Side-chain edits in a minibinder for RNA 2',3'-cyclic phosphodiesterase

The target was RNA 2',3'-cyclic phosphodiesterase from Alcaligenaceae.

Target sequence: MRPYNQRMSTVRLFYALWPAPSLAAQLATWAEQARPSCGGRAMRTETLHLTLAFLGPVDAALADELAAATPERRLAPEDIMLDRYGVFGRQRILWAGAGDTPEGLQAAHDDLWLWLSGFGLAAPPQPFRPHVTLLRNIEHSSPPAEAPAPLPWRYDRMVLVASESQSGGSRYRIVAQSRPQDS

Starting binder sequence: MAPATRFDLDNPEVIEYLRRFYERVALPNARFRGLSMSFEDFVEEFSGVSDDDFYELVIAYFGN

Computed backbone of the complex, before any changes:
Amino acid sequence: MRPYNQRMSTVRLFYALWPAPSLAAQLATWAEQARPSCGGRAMRTETLHLTLAFLGPVDAALADELAAATPERRLAPEDIMLDRYGVFGRQRILWAGAGDTPEGLQAAHDDLWLWLSGFGLAAPPQPFRPHVTLLRNIEHSSPPAEAPAPLPWRYDRMVLVASESQSGGSRYRIVAQSRPQDS
Amino acid sequence: MAPATRFDLDNPEVIEYLRRFYERVALPNARFRGLSMSFEDFVEEFSGVSDDDFYELVIAYFGN
């Protein structure tokens, strides 16, 4: 077994649904509407996303394999509805989400992890909890009493994203994407 | 508007989450690829990580 401390290059990766600019702008408005209730810091609009699979640091060779293989994936087009705020109080975040996980989105998550297992990447033991982080470092776990106006999200692809940390937060770079399912 | 805060490696709760992720995910993944990895090397990968990446890890693998 080769020691990792022999300076293997790594890349921090995740798979996500990435909102179009108009949806991202609407989600940024949700964030600003919630800040008076919760406090905290709004995520930058260009960083808003729904994570499907967080992979963390992976060796550069695996990152290249995933980037090359990702365009061969197909994702069935789906509509989901974001219709509520939620809070993860211990992590001090407010998020946008849905009531029940839509069946198509759950299936996309499960299929992705089955595929990733062929690369040696194990699914997390926790249930999938789809969400878009809107605010971080919230001071109160009390979202606005009024639910936000529902936002439809039409998606037909997932993206592989490299995460790089900077003084202003993470910088994300899309390094590959799946292709829409043809019929 | 406040910038994203850096990952606090002096916080014992943060280190506990990193150790659990290392043991359950990062080390097994490295071993599947024929690599060994110490916890210290793994933590070094987080030396420049923002809170954004840390919270993605916690939510994905440990719940809220």

All structures and outcomes were computed, not measured, with edits judged by comparing predicted interfaces.

Round 1. E45R reversed a charge in binder helix 2, where the glutamate hydrogen-bonded to target T10 and lay against P57. Predicted affinity was essentially unchanged, so the starting design remained the parent, the best design so far. The arginine still touched target T10 and hydrogen-bonded to the backbone of N5, suggesting that a negative charge was not essential here.

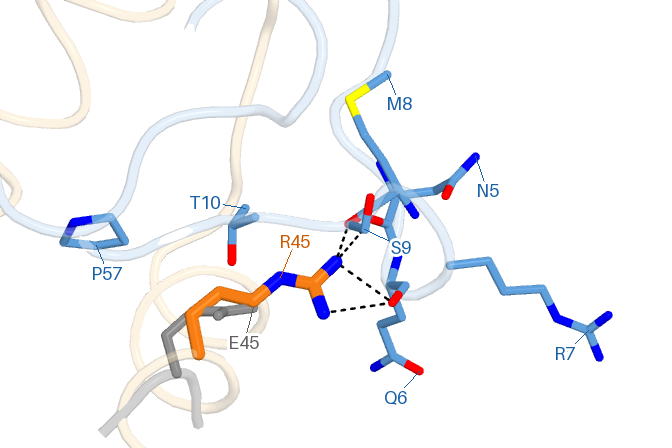
E45R beside target N5, R7, T10 and P57, with the old side chain gray, the new one orange and target residues blue. Throughout, dashed lines are the polar contacts of just the one model drawn; the text follows the consensus of the predictions, so the two can differ.

Round 2. R31I+D51T replaced a helix 1 arginine that rested on target M1 and a helix 3 aspartate that grazed target R136 and N137. The variant was less likely to bind, by the model, and was dropped. It could not be placed reliably on the target, so contacts offered no explanation.

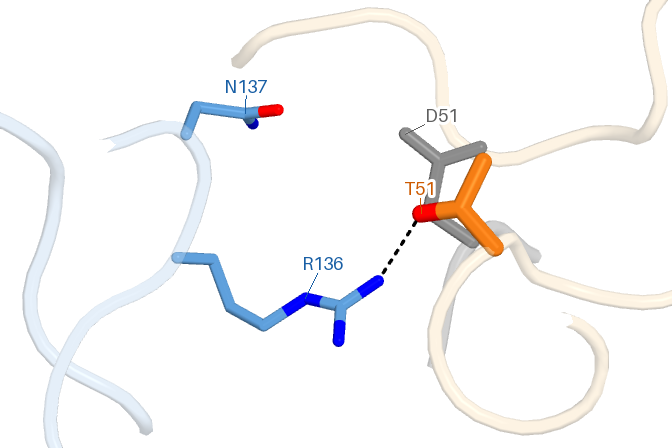
D51T near target R136 and N137.

Round 3. E56M changed a helix 3 glutamate that leaned on target F54. Predicted affinity rose, and the edit was carried forward. The methionine reached target F14, T51 and Y172 as well as F54. A flexible, nonpolar side chain probably suited this aromatic pocket better than a carboxylate, which is costly to remove from water.

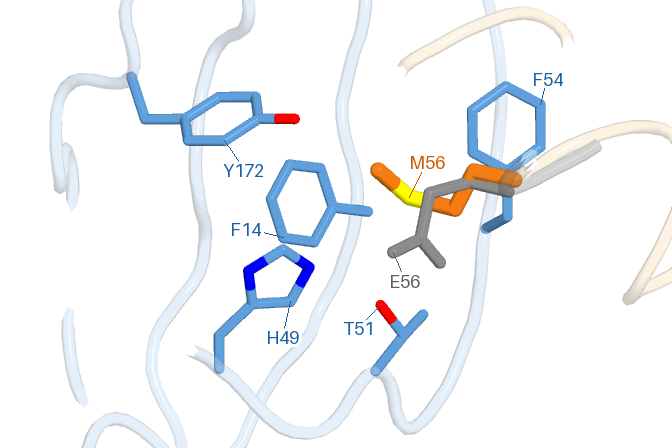
E56M among target F14, H49, T51, F54 and Y172.

Round 4. E45D+Y61H shortened the acid beside target T10 and P57 and replaced a helix 3 tyrosine that touched target F54 and P124 and hydrogen-bonded to the F54 backbone. The pair was computed to be favorable and entered the parent. Binder D45 formed a salt bridge with target R7, while H61 kept the tyrosine's contacts and added target W113. Either gain could have helped, but neither edit was tested alone.

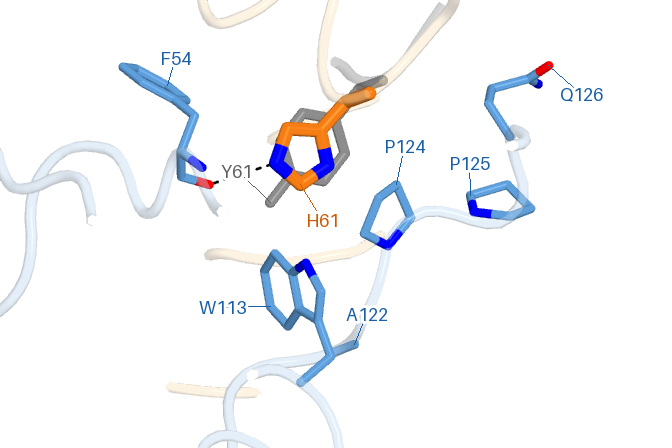
Y61H with target F54, W113 and P124.

Round 5. M56E+H61F returned glutamate to the pocket of target F14, T51, F54 and Y172, and replaced the histidine touching target F54, W113 and P124. Predicted affinity fell sharply, and the parent stood. Binder E56 hydrogen-bonded to target H49 and T51 but lost F14 and Y172. Binder F61 lay on target P124 and P125, with no donor for the F54 backbone. Round 3 suggested that losing methionine was part of the cost, and the missing backbone bond may have added to it.

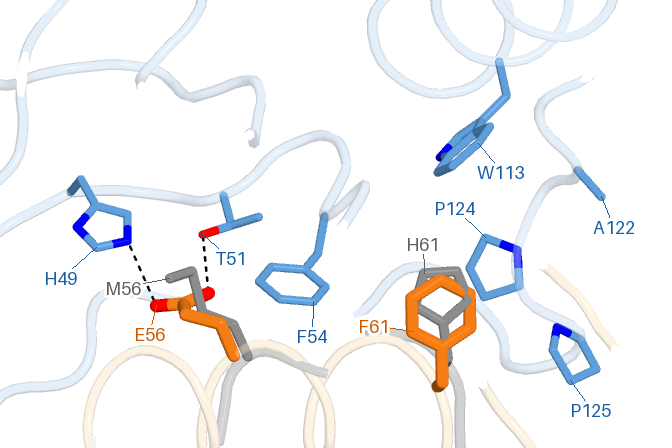
H61F and M56E with target H49, T51, F54, W113, P124 and P125.

Round 6. V49A+F62I altered two loop residues, a valine set against target R12 and a phenylalanine that only brushed target Q126. This was a far poorer predicted binder and was set aside. Its placement on the target was too uncertain to trace the loss to either edit.

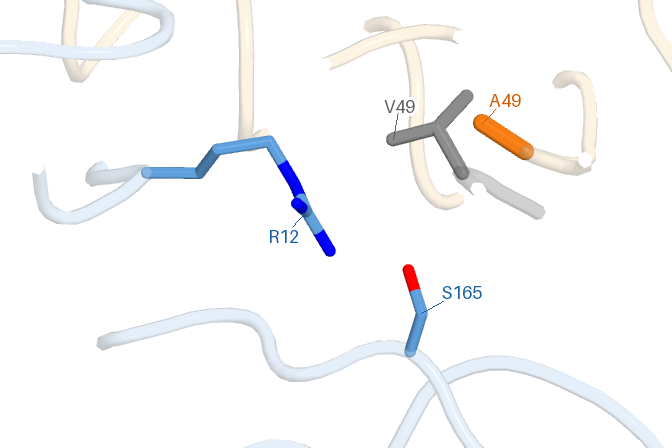
V49A overlaid on the parent's pose, near target R12 and S165.

Round 7. T5Y+L57F enlarged a loop threonine that hydrogen-bonded to the backbone of target Q91 and a helix 3 leucine that touched target F54. By the score, the variant was far inferior, and neither edit was kept. Binder Y5 switched to target R92, while F57 stayed on target F54 and binder F21 lost contact with it. The lost backbone bond or crowding around target F54 may have been responsible.

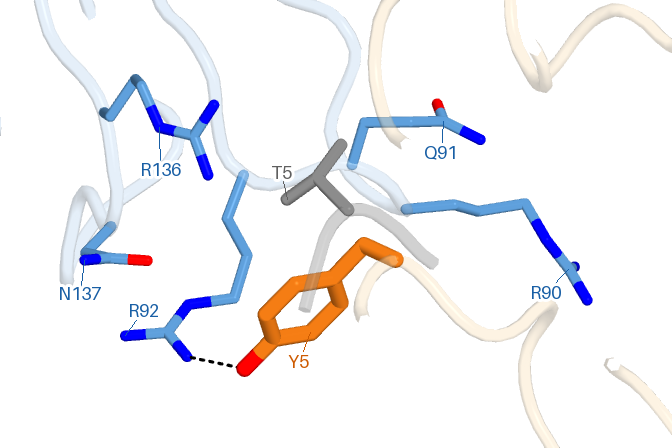
T5Y beside target R90, Q91 and R92.

Round 8. G63R put a long, positive side chain in the binder's C-terminal loop, where glycine had lightly touched target Q91 and Q126. The edit was computed to be strongly unfavorable and was discarded. The arginine sat against target R129, making charge repulsion a plausible cause, though losing glycine's backbone freedom may also have mattered.

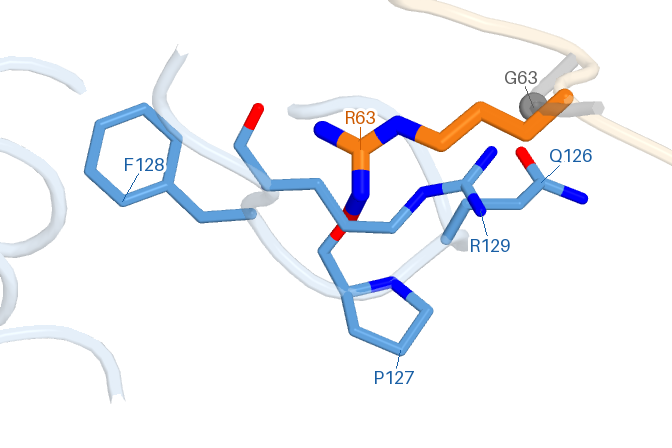
G63R next to target Q126, P127, F128 and R129.

Round 9. M37Y replaced a loop methionine in contact with target M8. The result was a better predicted binder and became the parent. The tyrosine spanned target M8 and T10, so its broad ring probably covered this surface more fully. Binder M1 also gained contacts elsewhere, including target G89, R92 and I138.

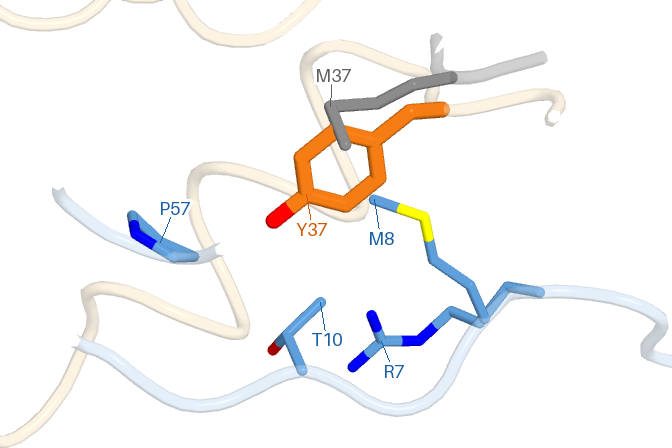
M37Y with target R7, M8, T10 and P57.

Round 10. V49Y+I59Y replaced the loop valine on target R12 and a helix 3 isoleucine nestled against target F88, Q91 and H131. The model rated binding much less likely, so the parent was retained. Binder Y49 extended to target F54, G56 and P57, and Y59 added target I93 but lost a backbone hydrogen bond to R129. Despite their wider reach, one or both rings may have been too bulky.

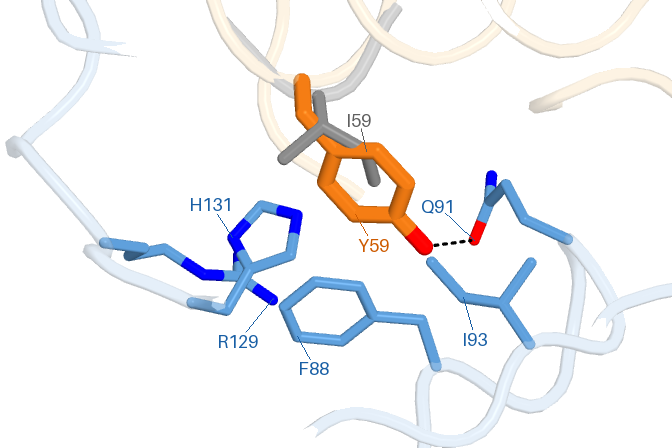
I59Y among target F88, Q91, I93, R129 and H131.

Round 11. M1E+M56R put charges in place of the N-terminal methionine, which lay on target G89, R92 and I138 through S141, and the methionine in the aromatic pocket. Predicted affinity fell steeply, and both edits were dropped. Binder E1 had no stable partner, while R56 stayed in the pocket and hydrogen-bonded to target H49, T51 and Y172. As with glutamate there, such bonds may not have repaid the burial of a charge, although this round did not separate the edits.

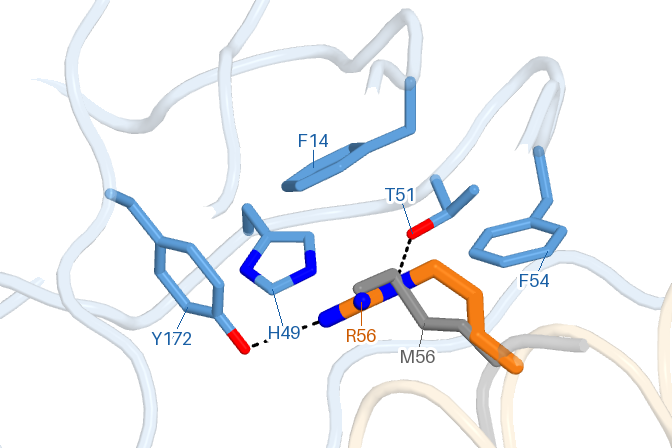
M56R among target F14, H49, T51, F54 and Y172.

Round 12. A4L+Y55L changed a loop alanine touching target R92 and a helix 3 tyrosine touching target Q91. The variant was superior by the score, and both edits were carried forward. Binder L55 kept the Q91 contact, L4 made a backbone-to-backbone hydrogen bond with target R90, and the backbone of binder A2 also bonded to R90. The N-terminus may have been better seated, but the gain belonged to the pair.

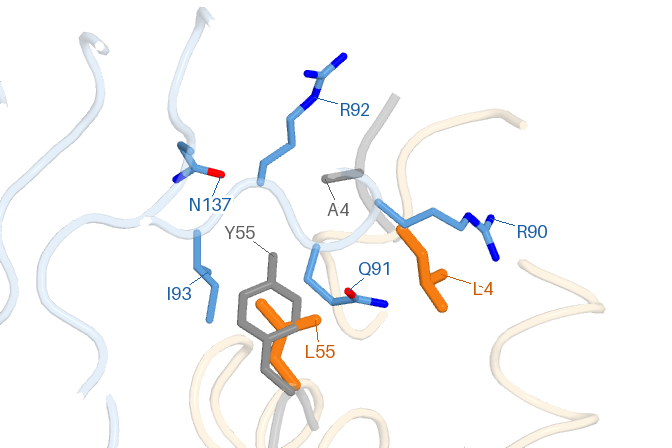
Y55L and A4L near target R90, Q91 and R92.

Round 13. N29Y+F62M replaced a helix 1 asparagine that hydrogen-bonded to the backbones of target F119 and G120, along with the loop phenylalanine at the edge of target Q126. The combination was computed to be unfavorable and was not kept. Binder Y29 traded those bonds for one to target D59, while M62 remained peripheral. The short amide probably fitted the target loop better, though an effect at position 62 could not be excluded.

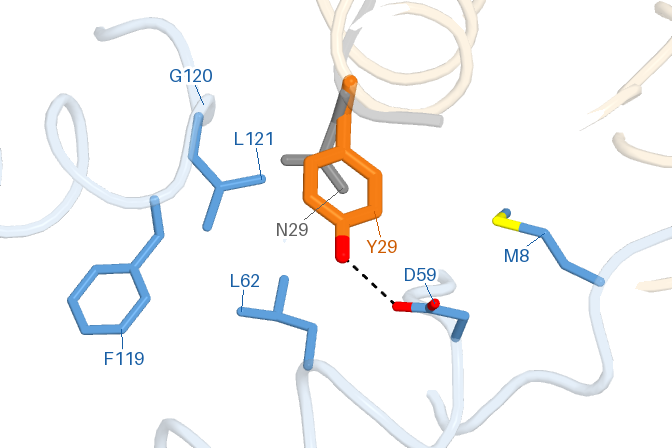
N29Y with target D59, L62, F119, G120 and L121.

Round 14. L4Y+G63K changed the leucine whose backbone paired with target R90 and the glycine that skimmed target Q126. Predicted affinity fell, leaving the parent in place. Binder Y4 rested on target R90, but the backbone bonds from binder positions 2 and 4 were gone, and K63 made little contact. Either a loosened N-terminus or another positive residue in place of glycine could explain the decline.

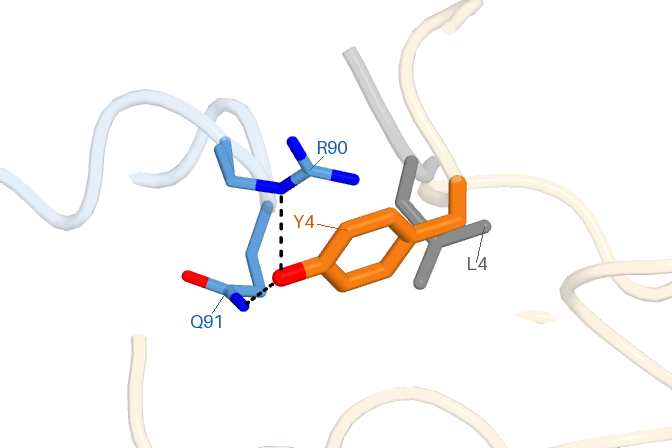
L4Y beside target R90 and Q91.

Round 15. M1E alone replaced the N-terminal methionine, which now lay against target R90. The variant was about as likely to bind, by the model, and the parent stayed. The glutamate kept that contact and added a salt bridge to R90, perhaps worth little at a flexible chain end. This pointed toward M56R as the main cost in round 11, although the N-terminus had sat differently then.

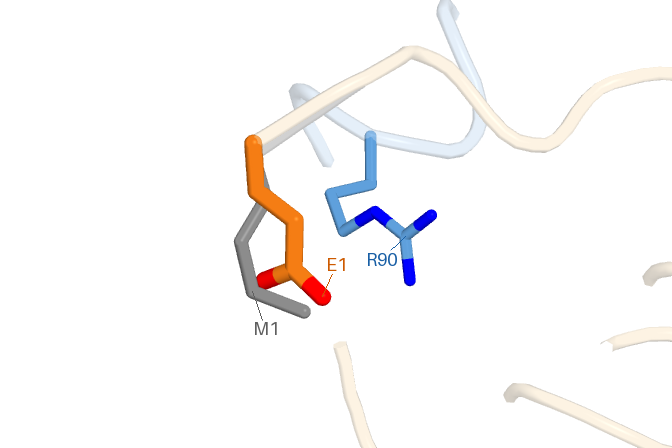
M1E beside target R90.

The best design overall came from round 12 and carried A4L+M37Y+E45D+Y55L+E56M+Y61H. It was a far better predicted binder than the start, with a confidently modelled interface.

Final binder sequence: MAPLTRFDLDNPEVIEYLRRFYERVALPNARFRGLSYSFEDFVEDFSGVSDDDFLMLVIAHFGN

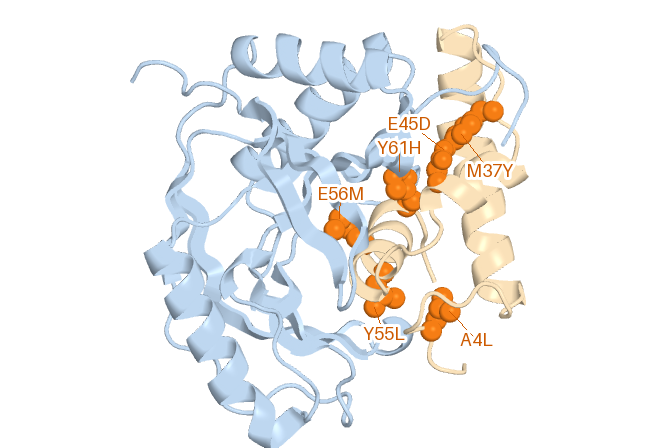
The final complex, with the target pale blue, the binder pale orange and side chains that differ from the start as orange spheres.

The predictions favored a largely nonpolar core around target F54, supplied by binder F21, F46, M56 and L57. The clearest single-edit evidence supported methionine at binder position 56, in the aromatic pocket, and tyrosine at 37, across target M8 and T10. Paired edits suggested, less firmly, a hydrogen-bonding ring at 61, asparagine at 29, and medium-sized aliphatic side chains at 4, 49, 55, 57 and 59. Around this core, binder E13 paired with target R90, binder R33 with target D59 and E65, and the helix 2 acids with target R7, although the charge changes tried alone at binder positions 1 and 45 made little difference.

The predictions argued against a charge at binder position 56 and a positive residue at 63, near target R129. They also favored keeping hydrogen bonds to the target's backbone: variants that gave these up while introducing rings at binder positions 4, 5 or 29 all fared worse.